# Redesigning a nanobody CDR3 against GrpE, mutation by mutation

The target is GrpE from Sphingomonadaceae, possibly just one domain of it. GrpE is the nucleotide exchange factor that helps the chaperone DnaK release ADP.

Target sequence: MNHNDNPRKEYQTPANIVSDEKLDHETKMELLESWKADLQSMKDANAEGSEEDPDSAKREESLSDEMLLVNKAIETLQDKANN

The binder is a nanobody, numbered here straight along the chain rather than by an antibody scheme.

Starting design: QVQLQESGGGLVQAGGSLRLSCAASGSTSSIKTMGWYRQAPGKEREFVAGINSGGNTAYADSVKGRFTISRDNAKNTVYLQMNSLKPEDTAVYYCAVSRLFSSDVLIVFRYLRLYWGQGTQVTVSS

Structure prediction before any mutation:
């Protein structure tokens, strides 16, 4: 078992973390922040090899779309904590 | 900083029992999830058992029925009762803890940062 596994292996979308009643608020936030950090690492690695790989632009777009979903889930949780 | 003090390891004959303890102290706001990993020589560290503040538990298949995890929330201490020990249980056992909670204990151990003890040796002779 690897405590550094990416939460995307357990959850298909970041919104599924927000709705998961097994988790308290702090745990939801930590899972989403971990997901965000892993995506940033993937985006950095993709950018490093980008000019020689024709699929790099597709990967960047896909990673950016996923990052948007993670950020939206984080905003949703922050709004719930304020209300 | 969380500080972990493990105890209870040692040498035991096959079929015997040991009880491990791990007390957590320091600047913790509340430790909600506690558990044990083990690492045998030449093998990757593996999950053994975990428990959270709600009483939810998880066990590795290899120890189910032989090991029992419990906790004392007031003392921030987790215990691992190990019965019917086998030579393949020989390993360094590590306490692992988190302030985070899931009713599915494995979510915390698989995906979230843990604080680790220094380990205690368990040796089961045949």
């Amino acid at each position: 078992m690897n405590h550094n596994d990416n939460p995307r292996k357990e959850y298909q979308t970041p919104a599924n973390i927000v709705s998961d009643e097994k988790l308290d608020h702090e745990t939801k936030m930590e899972l989403l922040e971990s997901w965000k950090a892993d995506l940033q690492s993937m985006k950095d690695a993709n950018a490093e090899g980008s000019e020689e790989d024709p699929d790099s632009a597709k990967r960047e777009e896909s990673l950016s779309d996923e990052m948007l979903l993670v950020n939206k889930a984080i905003e949703t949780l922050q709004d719930k904590a304020n209300n | 900083q969380v500080q972990l003090q493990e105890s209870g390891g040692g040498l035991v004959q096959a079929g015997g029992s040991l009880r491990l303890s791990c007390a957590a102290s320091g600047s913790t706001s509340s430790i909600k999830t506690m558990g044990w990993y083990r690492q045998a020589p030449g093998k990757e560290r593996e999950f053994v058992a975990g428990i959270n503040s709600g009483g939810n538990t998880a066990y590795a298949d290899s120890v189910k029925g032989r090991f029992t995890i419990s906790r004392d929330n007031a003392k921030n201490t987790v215990y691992l009762q190990m019965n019917s020990l086998k030579p393949e249980d020989t390993a360094v056992y590590y306490c692992a803890v988190s302030r985070l909670f899931s009713s599915d204990v494995l979510i915390v151990f698989r995906y979230l940062r843990l604080y680790w003890g220094q380990g205690t040796q368990v040796t089961v002779s045949s």

The starting design leaned on the target mostly through its long CDR3. The loop lay across helical residues E10, E26, T27, E30 and L31 of the target, and reached the nearby loop residues D5, N6 and K22. Much of that surface is acidic, and the binder met it with positive charge: R99 in CDR3 formed salt bridges with E26 and E30, while K32 in CDR1 paired with D24. Between the charges sat greasier contacts from L100, I107, Y111 and L112. S103 added a backbone-to-backbone hydrogen bond with K22.

Everything below, structures and binding effects alike, was computed rather than measured, and any of it could be wrong.

## K32->L

The K32->L mutant is predicted to impair binding, so the starting design stayed the working design. K32, in CDR1, had made a salt bridge with the target's D24. L32 made no lasting contact with the target, and R99 also lost its salt bridge with E30. The likely reason is charge: leucine cannot pair with an acid.

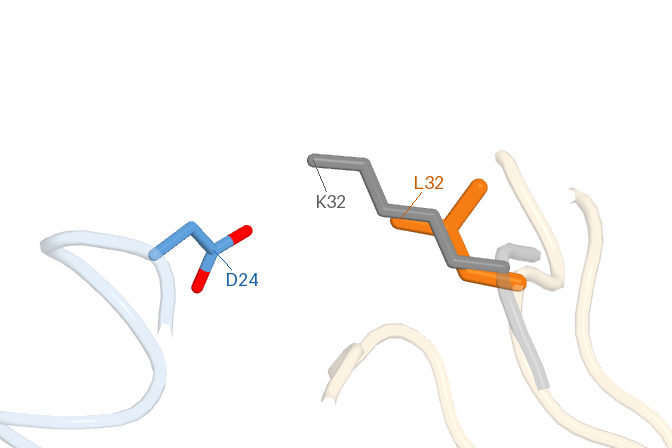
Close-up of K32->L, with the old side chain in gray, the new one in orange and target residue D24 in blue. Each close-up shows one of several predicted models, with close polar atoms joined by dashes; some don't hold up in repeat predictions, and the text doesn't count them.

## S103->E + Y111->L

This double mutant is predicted to improve binding, and it became the working design. Both positions are in CDR3. E103 kept what S103 had, a backbone hydrogen bond with K22 and packing against it. Y111 had packed on D5, N6, P7 and E10 and hydrogen-bonded to E10; L111 gave up that bond and the P7 contact but gained L31. Nearby, the binder's R110 picked up salt bridges with D5 and E10. A smaller, greasy side chain at 111 may have suited L31 better, but the pair was tested together, so neither mutation can take the credit from this result alone.

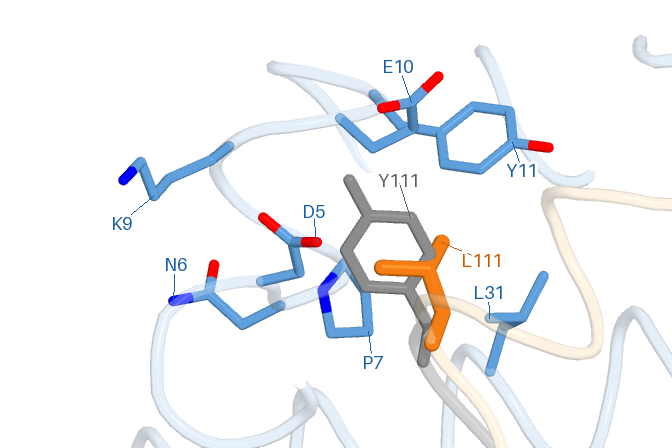
Close-up of Y111->L, with target residues D5, N6, P7, K9, E10, Y11 and L31 drawn.

## L106->D

The predicted effect of L106->D is positive, and the mutation was carried forward. Position 106, in CDR3, had no steady contact with the target either before or after. What changed was the pose: K32 added a salt bridge with E26, F101 came to rest on D24 and I107 reached Y11, while R110 lost its salt bridge with D5 and L100 its contact with E26. D106 touched nothing itself, so the contacts don't show why the mutation helped.

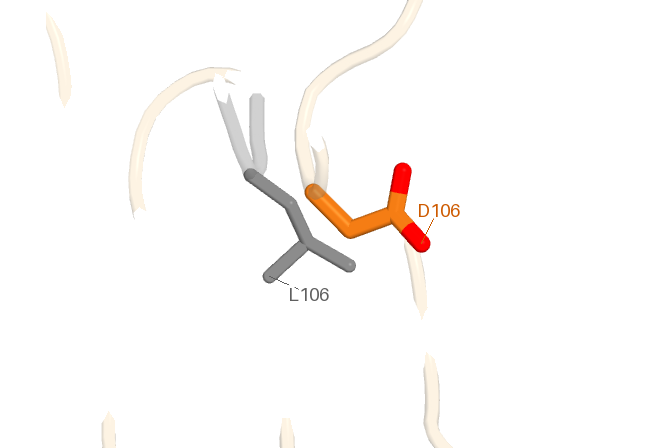
Close-up of L106->D, where no target residue is close enough to be drawn.

## L100->F

Putting phenylalanine at position 100 is predicted to improve binding, and this mutant became the working design. L100, in CDR3, had been packing on T27 and E30. F100 covered those two and E26 as well. R99 regained a salt bridge with E26, and R110 regained one with D5, though I107 lost Y11. The larger aromatic side chain probably covered more of the helix surface.

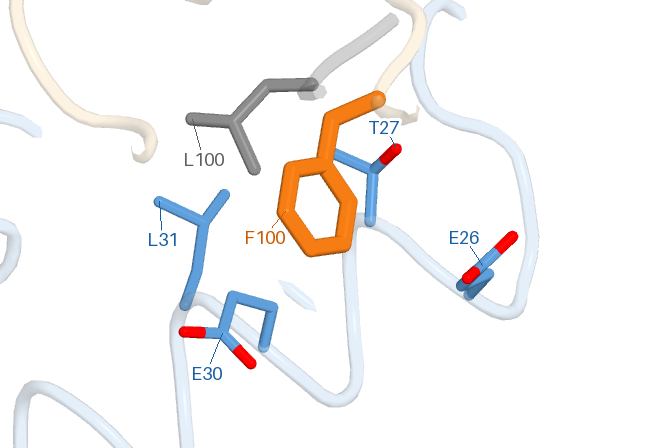
Close-up of L100->F, with target residues E26, T27, E30 and L31 drawn.

## R113->F

The R113->F mutant is predicted to impair binding, and the working design was unchanged. R113 sits near the end of CDR3 and had no steady contact with the target; nor did F113. The one recorded difference was at its neighbor L112, which no longer packed on T27. That loss may be part of the story, but the contacts give only a thin explanation.

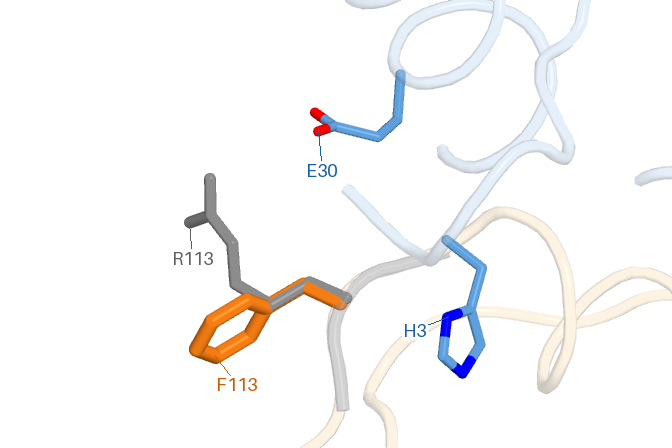
Close-up of R113->F, with target residues H3 and E30 drawn.

## L112->Q

For L112->Q the predicted effect is negative, so L112 was kept. In the working design this CDR3 leucine packed on T27, E30 and L31. Q112 lost all three and only brushed H3 and N4, and the whole pose moved. R99 swapped its E26 salt bridge for one with E30, and R110 lost D5. The polar side chain was probably a poor replacement for leucine beside L31.

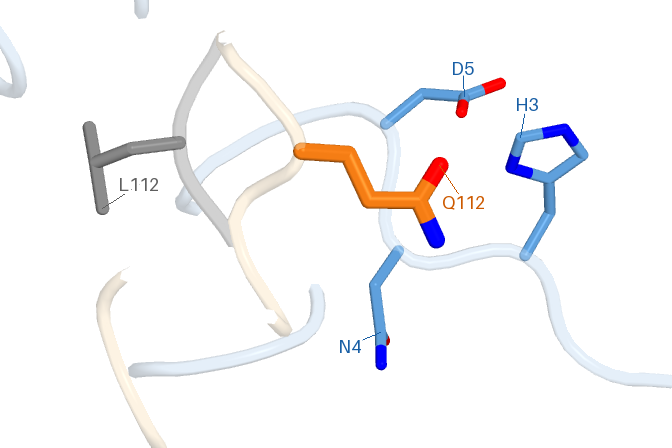
Close-up of L112->Q, with the old binder laid onto the new pose and target residues H3, N4 and D5 drawn.

## F100->R

The F100->R mutant is predicted to bind less well than the working design, which kept F100. R100 still packed on E26, T27 and E30, and it added salt bridges with both acids. In exchange, R99 lost its own salt bridge with E26. One plausible reading is that the two arginines competed for the same acid, so that the new charge was partly a swap, paid for with an aromatic side chain.

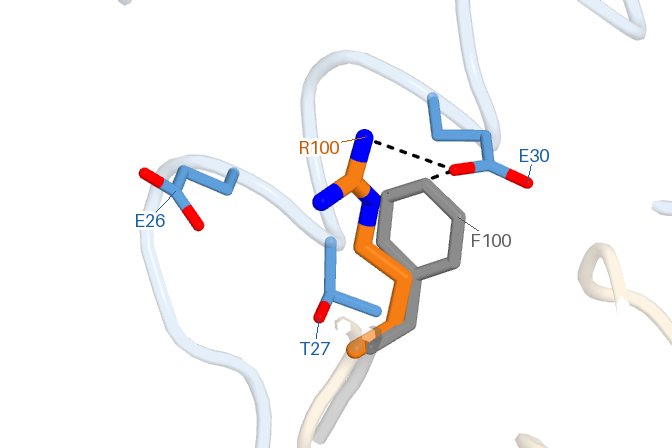
Close-up of F100->R, with target residues E26, T27 and E30 drawn.

## E103->R

Reversing the charge at position 103 is predicted to leave binding about the same, and the working design kept E103. R103 made the same contacts as E103: a backbone-to-backbone hydrogen bond with K22, plus packing against it. Because that hydrogen bond doesn't depend on the side chain, it may explain why such a large change in charge mattered so little.

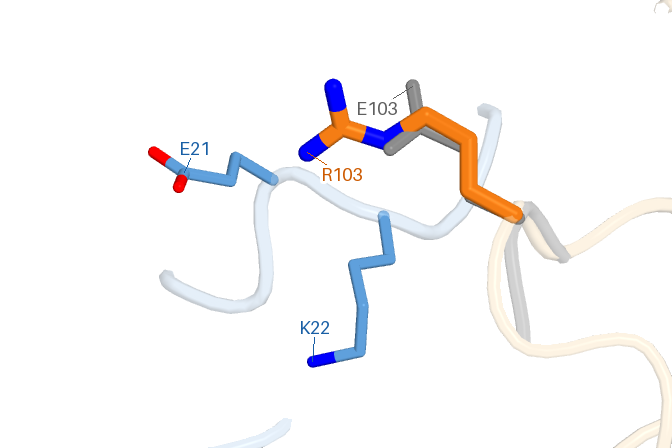
Close-up of E103->R, with target residues E21 and K22 drawn.

## L111->Y + L112->G

This double mutant is predicted to impair binding severely, and it was not carried forward. The two neighboring leucines had covered D5, N6, E10 and L31 from position 111, and T27, E30 and L31 from position 112. With both replaced, the model gave no placement of the binder reliable enough to read contacts from. Glycine has no side chain to fill the space leucine leaves, but this result can't separate the two mutations.

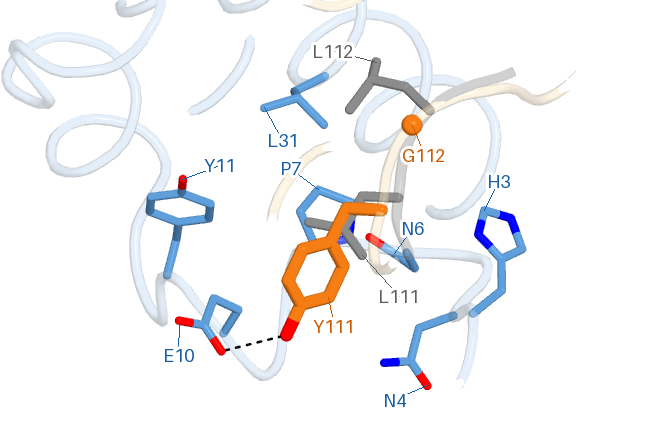
Close-up of L111->Y + L112->G, with target residues H3, N4, N6, P7, E10, Y11 and L31 drawn.

## L111->Y

On its own, L111->Y is also predicted to impair binding by a large margin, so L111 stayed. Y111 recovered the contacts the starting design had made here: D5, N6, P7 and E10, with a hydrogen bond to E10. It lost L31, and R110 lost its salt bridge with D5. The bulkier, more polar tyrosine seems to have cost more than its hydrogen bond returned. This also suggests that Y111->L was a useful part of the earlier double mutant, though the rest of the loop had changed since then.

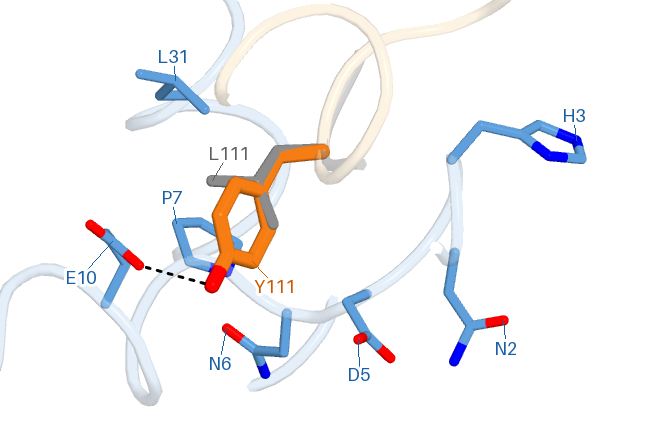
Close-up of L111->Y, with target residues N2, H3, D5, N6, P7, E10 and L31 drawn.

## L112->Y

The L112->Y mutant is predicted to be far worse than the working design, which was retained. Y112 still packed on L31 and gained a hydrogen bond to Y11, but it lost T27 and E30. The pose shifted, and the salt bridges from R99 to E26 and from R110 to D5 disappeared. Tyrosine was probably too large for the space the leucine had filled.

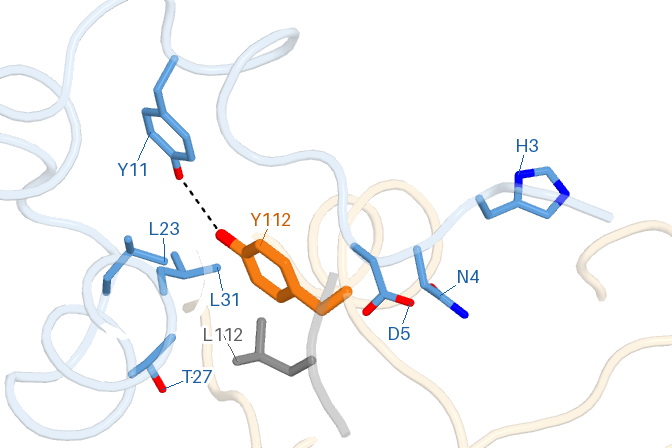
Close-up of L112->Y, with target residues H3, N4, D5, Y11, L23, T27 and L31 drawn.

## F109->W + L111->F

Together, these two CDR3 mutations are predicted to impair binding greatly, and neither was kept. W109, like F109, came only loosely near N2. F111 kept every contact of L111 and added P7, yet R110 lost its salt bridge with D5 and L112 lost T27. As with tyrosine, a bulky ring at 111 may have disturbed its neighbors, but the share due to W109 is unknown.

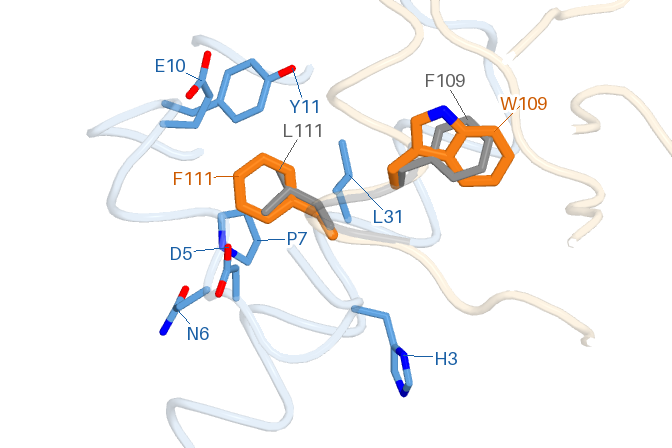
Close-up of F109->W + L111->F, with target residues H3, D5, N6, P7, E10, Y11 and L31 drawn.

## F101->L

The predicted effect of F101->L is negative, and F101 remained in the working design. Both side chains packed on D24, and both residues made a backbone hydrogen bond to T27. With the list of contacts unchanged, the best guess is that leucine, smaller and not aromatic, packed less fully.

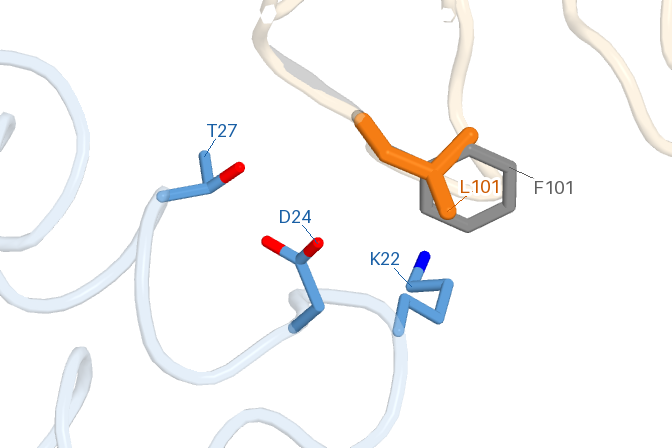
Close-up of F101->L, with target residues K22, D24 and T27 drawn.

## F109->S

F109->S is predicted to impair binding strongly, so F109 stayed. This CDR3 residue had only a marginal contact with N2, and S109 had none. So small a loss doesn't account for so large an effect. F109 may matter more to the loop's own shape, though the contacts can't confirm that.

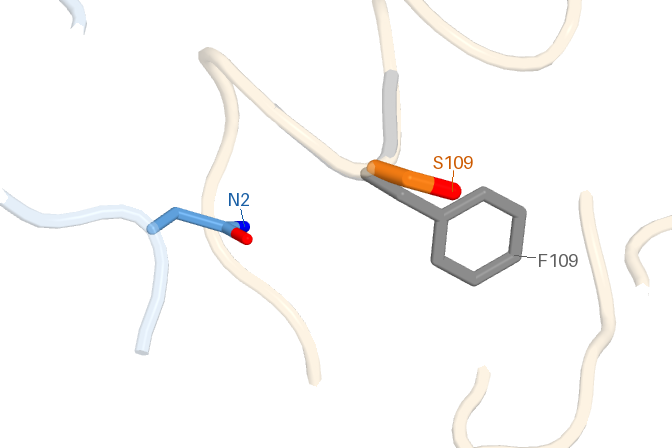
Close-up of F109->S, with target residue N2 drawn.

## E103->D + I107->R

This pair is predicted to be far worse than the working design, which did not change. D103 kept both contacts with K22. I107 had packed on E10; R107 formed salt bridges with E10 and D20 and a hydrogen bond to Y11. Meanwhile R110 lost its salt bridge with D5, and L111 lost N6. The new charge pairs evidently did not make up for the rest, but the two mutations were never separated.

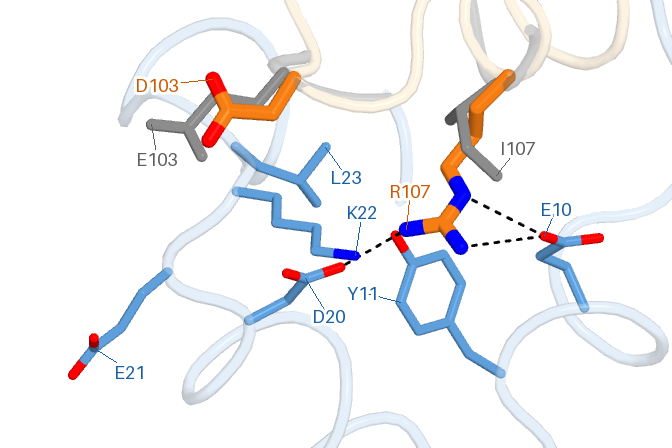
Close-up of E103->D + I107->R, with target residues E10, Y11, D20, E21, K22 and L23 drawn.

## R99->S + R110->Y

Removing both arginines is predicted to impair binding severely, and the working design kept them. R99 had held a salt bridge with E26, and R110 had held two, with D5 and E10. S99 hardly reached E26, and Y110 offered only a backbone-to-backbone hydrogen bond with N4. Losing two positive charges opposite three acids is the likely cause, though the share of each is unknown.

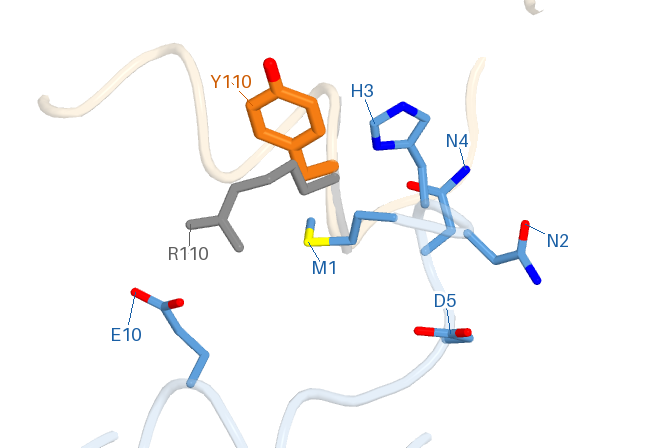
Close-up of R110->Y, with target residues M1, N2, H3, N4, D5 and E10 drawn.

## The final design

The best design overall was the one carrying L100->F, S103->E, L106->D and Y111->L. It is predicted to bind far better than the starting design, with a confidently modelled interface.

Final design: QVQLQESGGGLVQAGGSLRLSCAASGSTSSIKTMGWYRQAPGKEREFVAGINSGGNTAYADSVKGRFTISRDNAKNTVYLQMNSLKPEDTAVYYCAVSRFFSEDVDIVFRLLRLYWGQGTQVTVSS

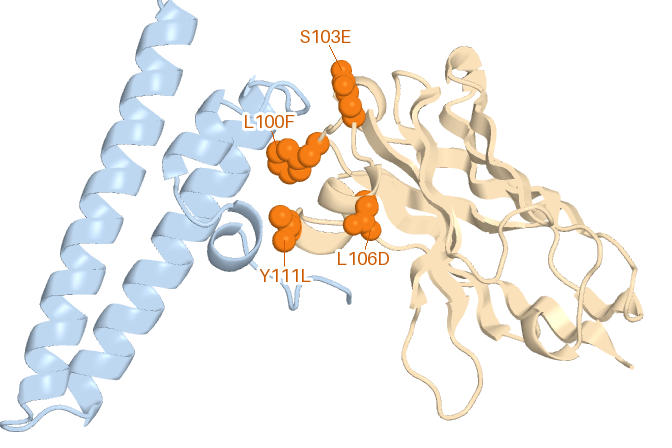
The whole final complex, with the target in pale blue, the binder in pale orange and the side chains that differ from the start as orange spheres.

## What this target wants from a binder

The predictions favor positive charge facing the target's acids: K32 toward D24 and E26, R99 toward E26, and R110 toward D5 and E10. K32 was tested alone; R99 and R110 were only removed together. More arginine was not automatically better, since F100->R looked worse despite its new salt bridges, as did I107->R alongside E103->D.

Between those charges, the predictions favor greasy side chains of particular sizes. Position 100 did best with phenylalanine, over E26, T27 and E30, and F101 was preferred to leucine beside D24. Positions 111 and 112 favored leucine near L31: tyrosine was much worse at either one, and glutamine was worse at 112. Phenylalanine at 111 and glycine at 112 also fared badly, but only in double mutants.

Position 103 looks forgiving, since glutamate and arginine scored alike while the backbone held K22. Finally, a residue with little contact can still matter. F109 was best left alone, R113 was better than phenylalanine, and D106 helped for reasons the contacts don't reveal.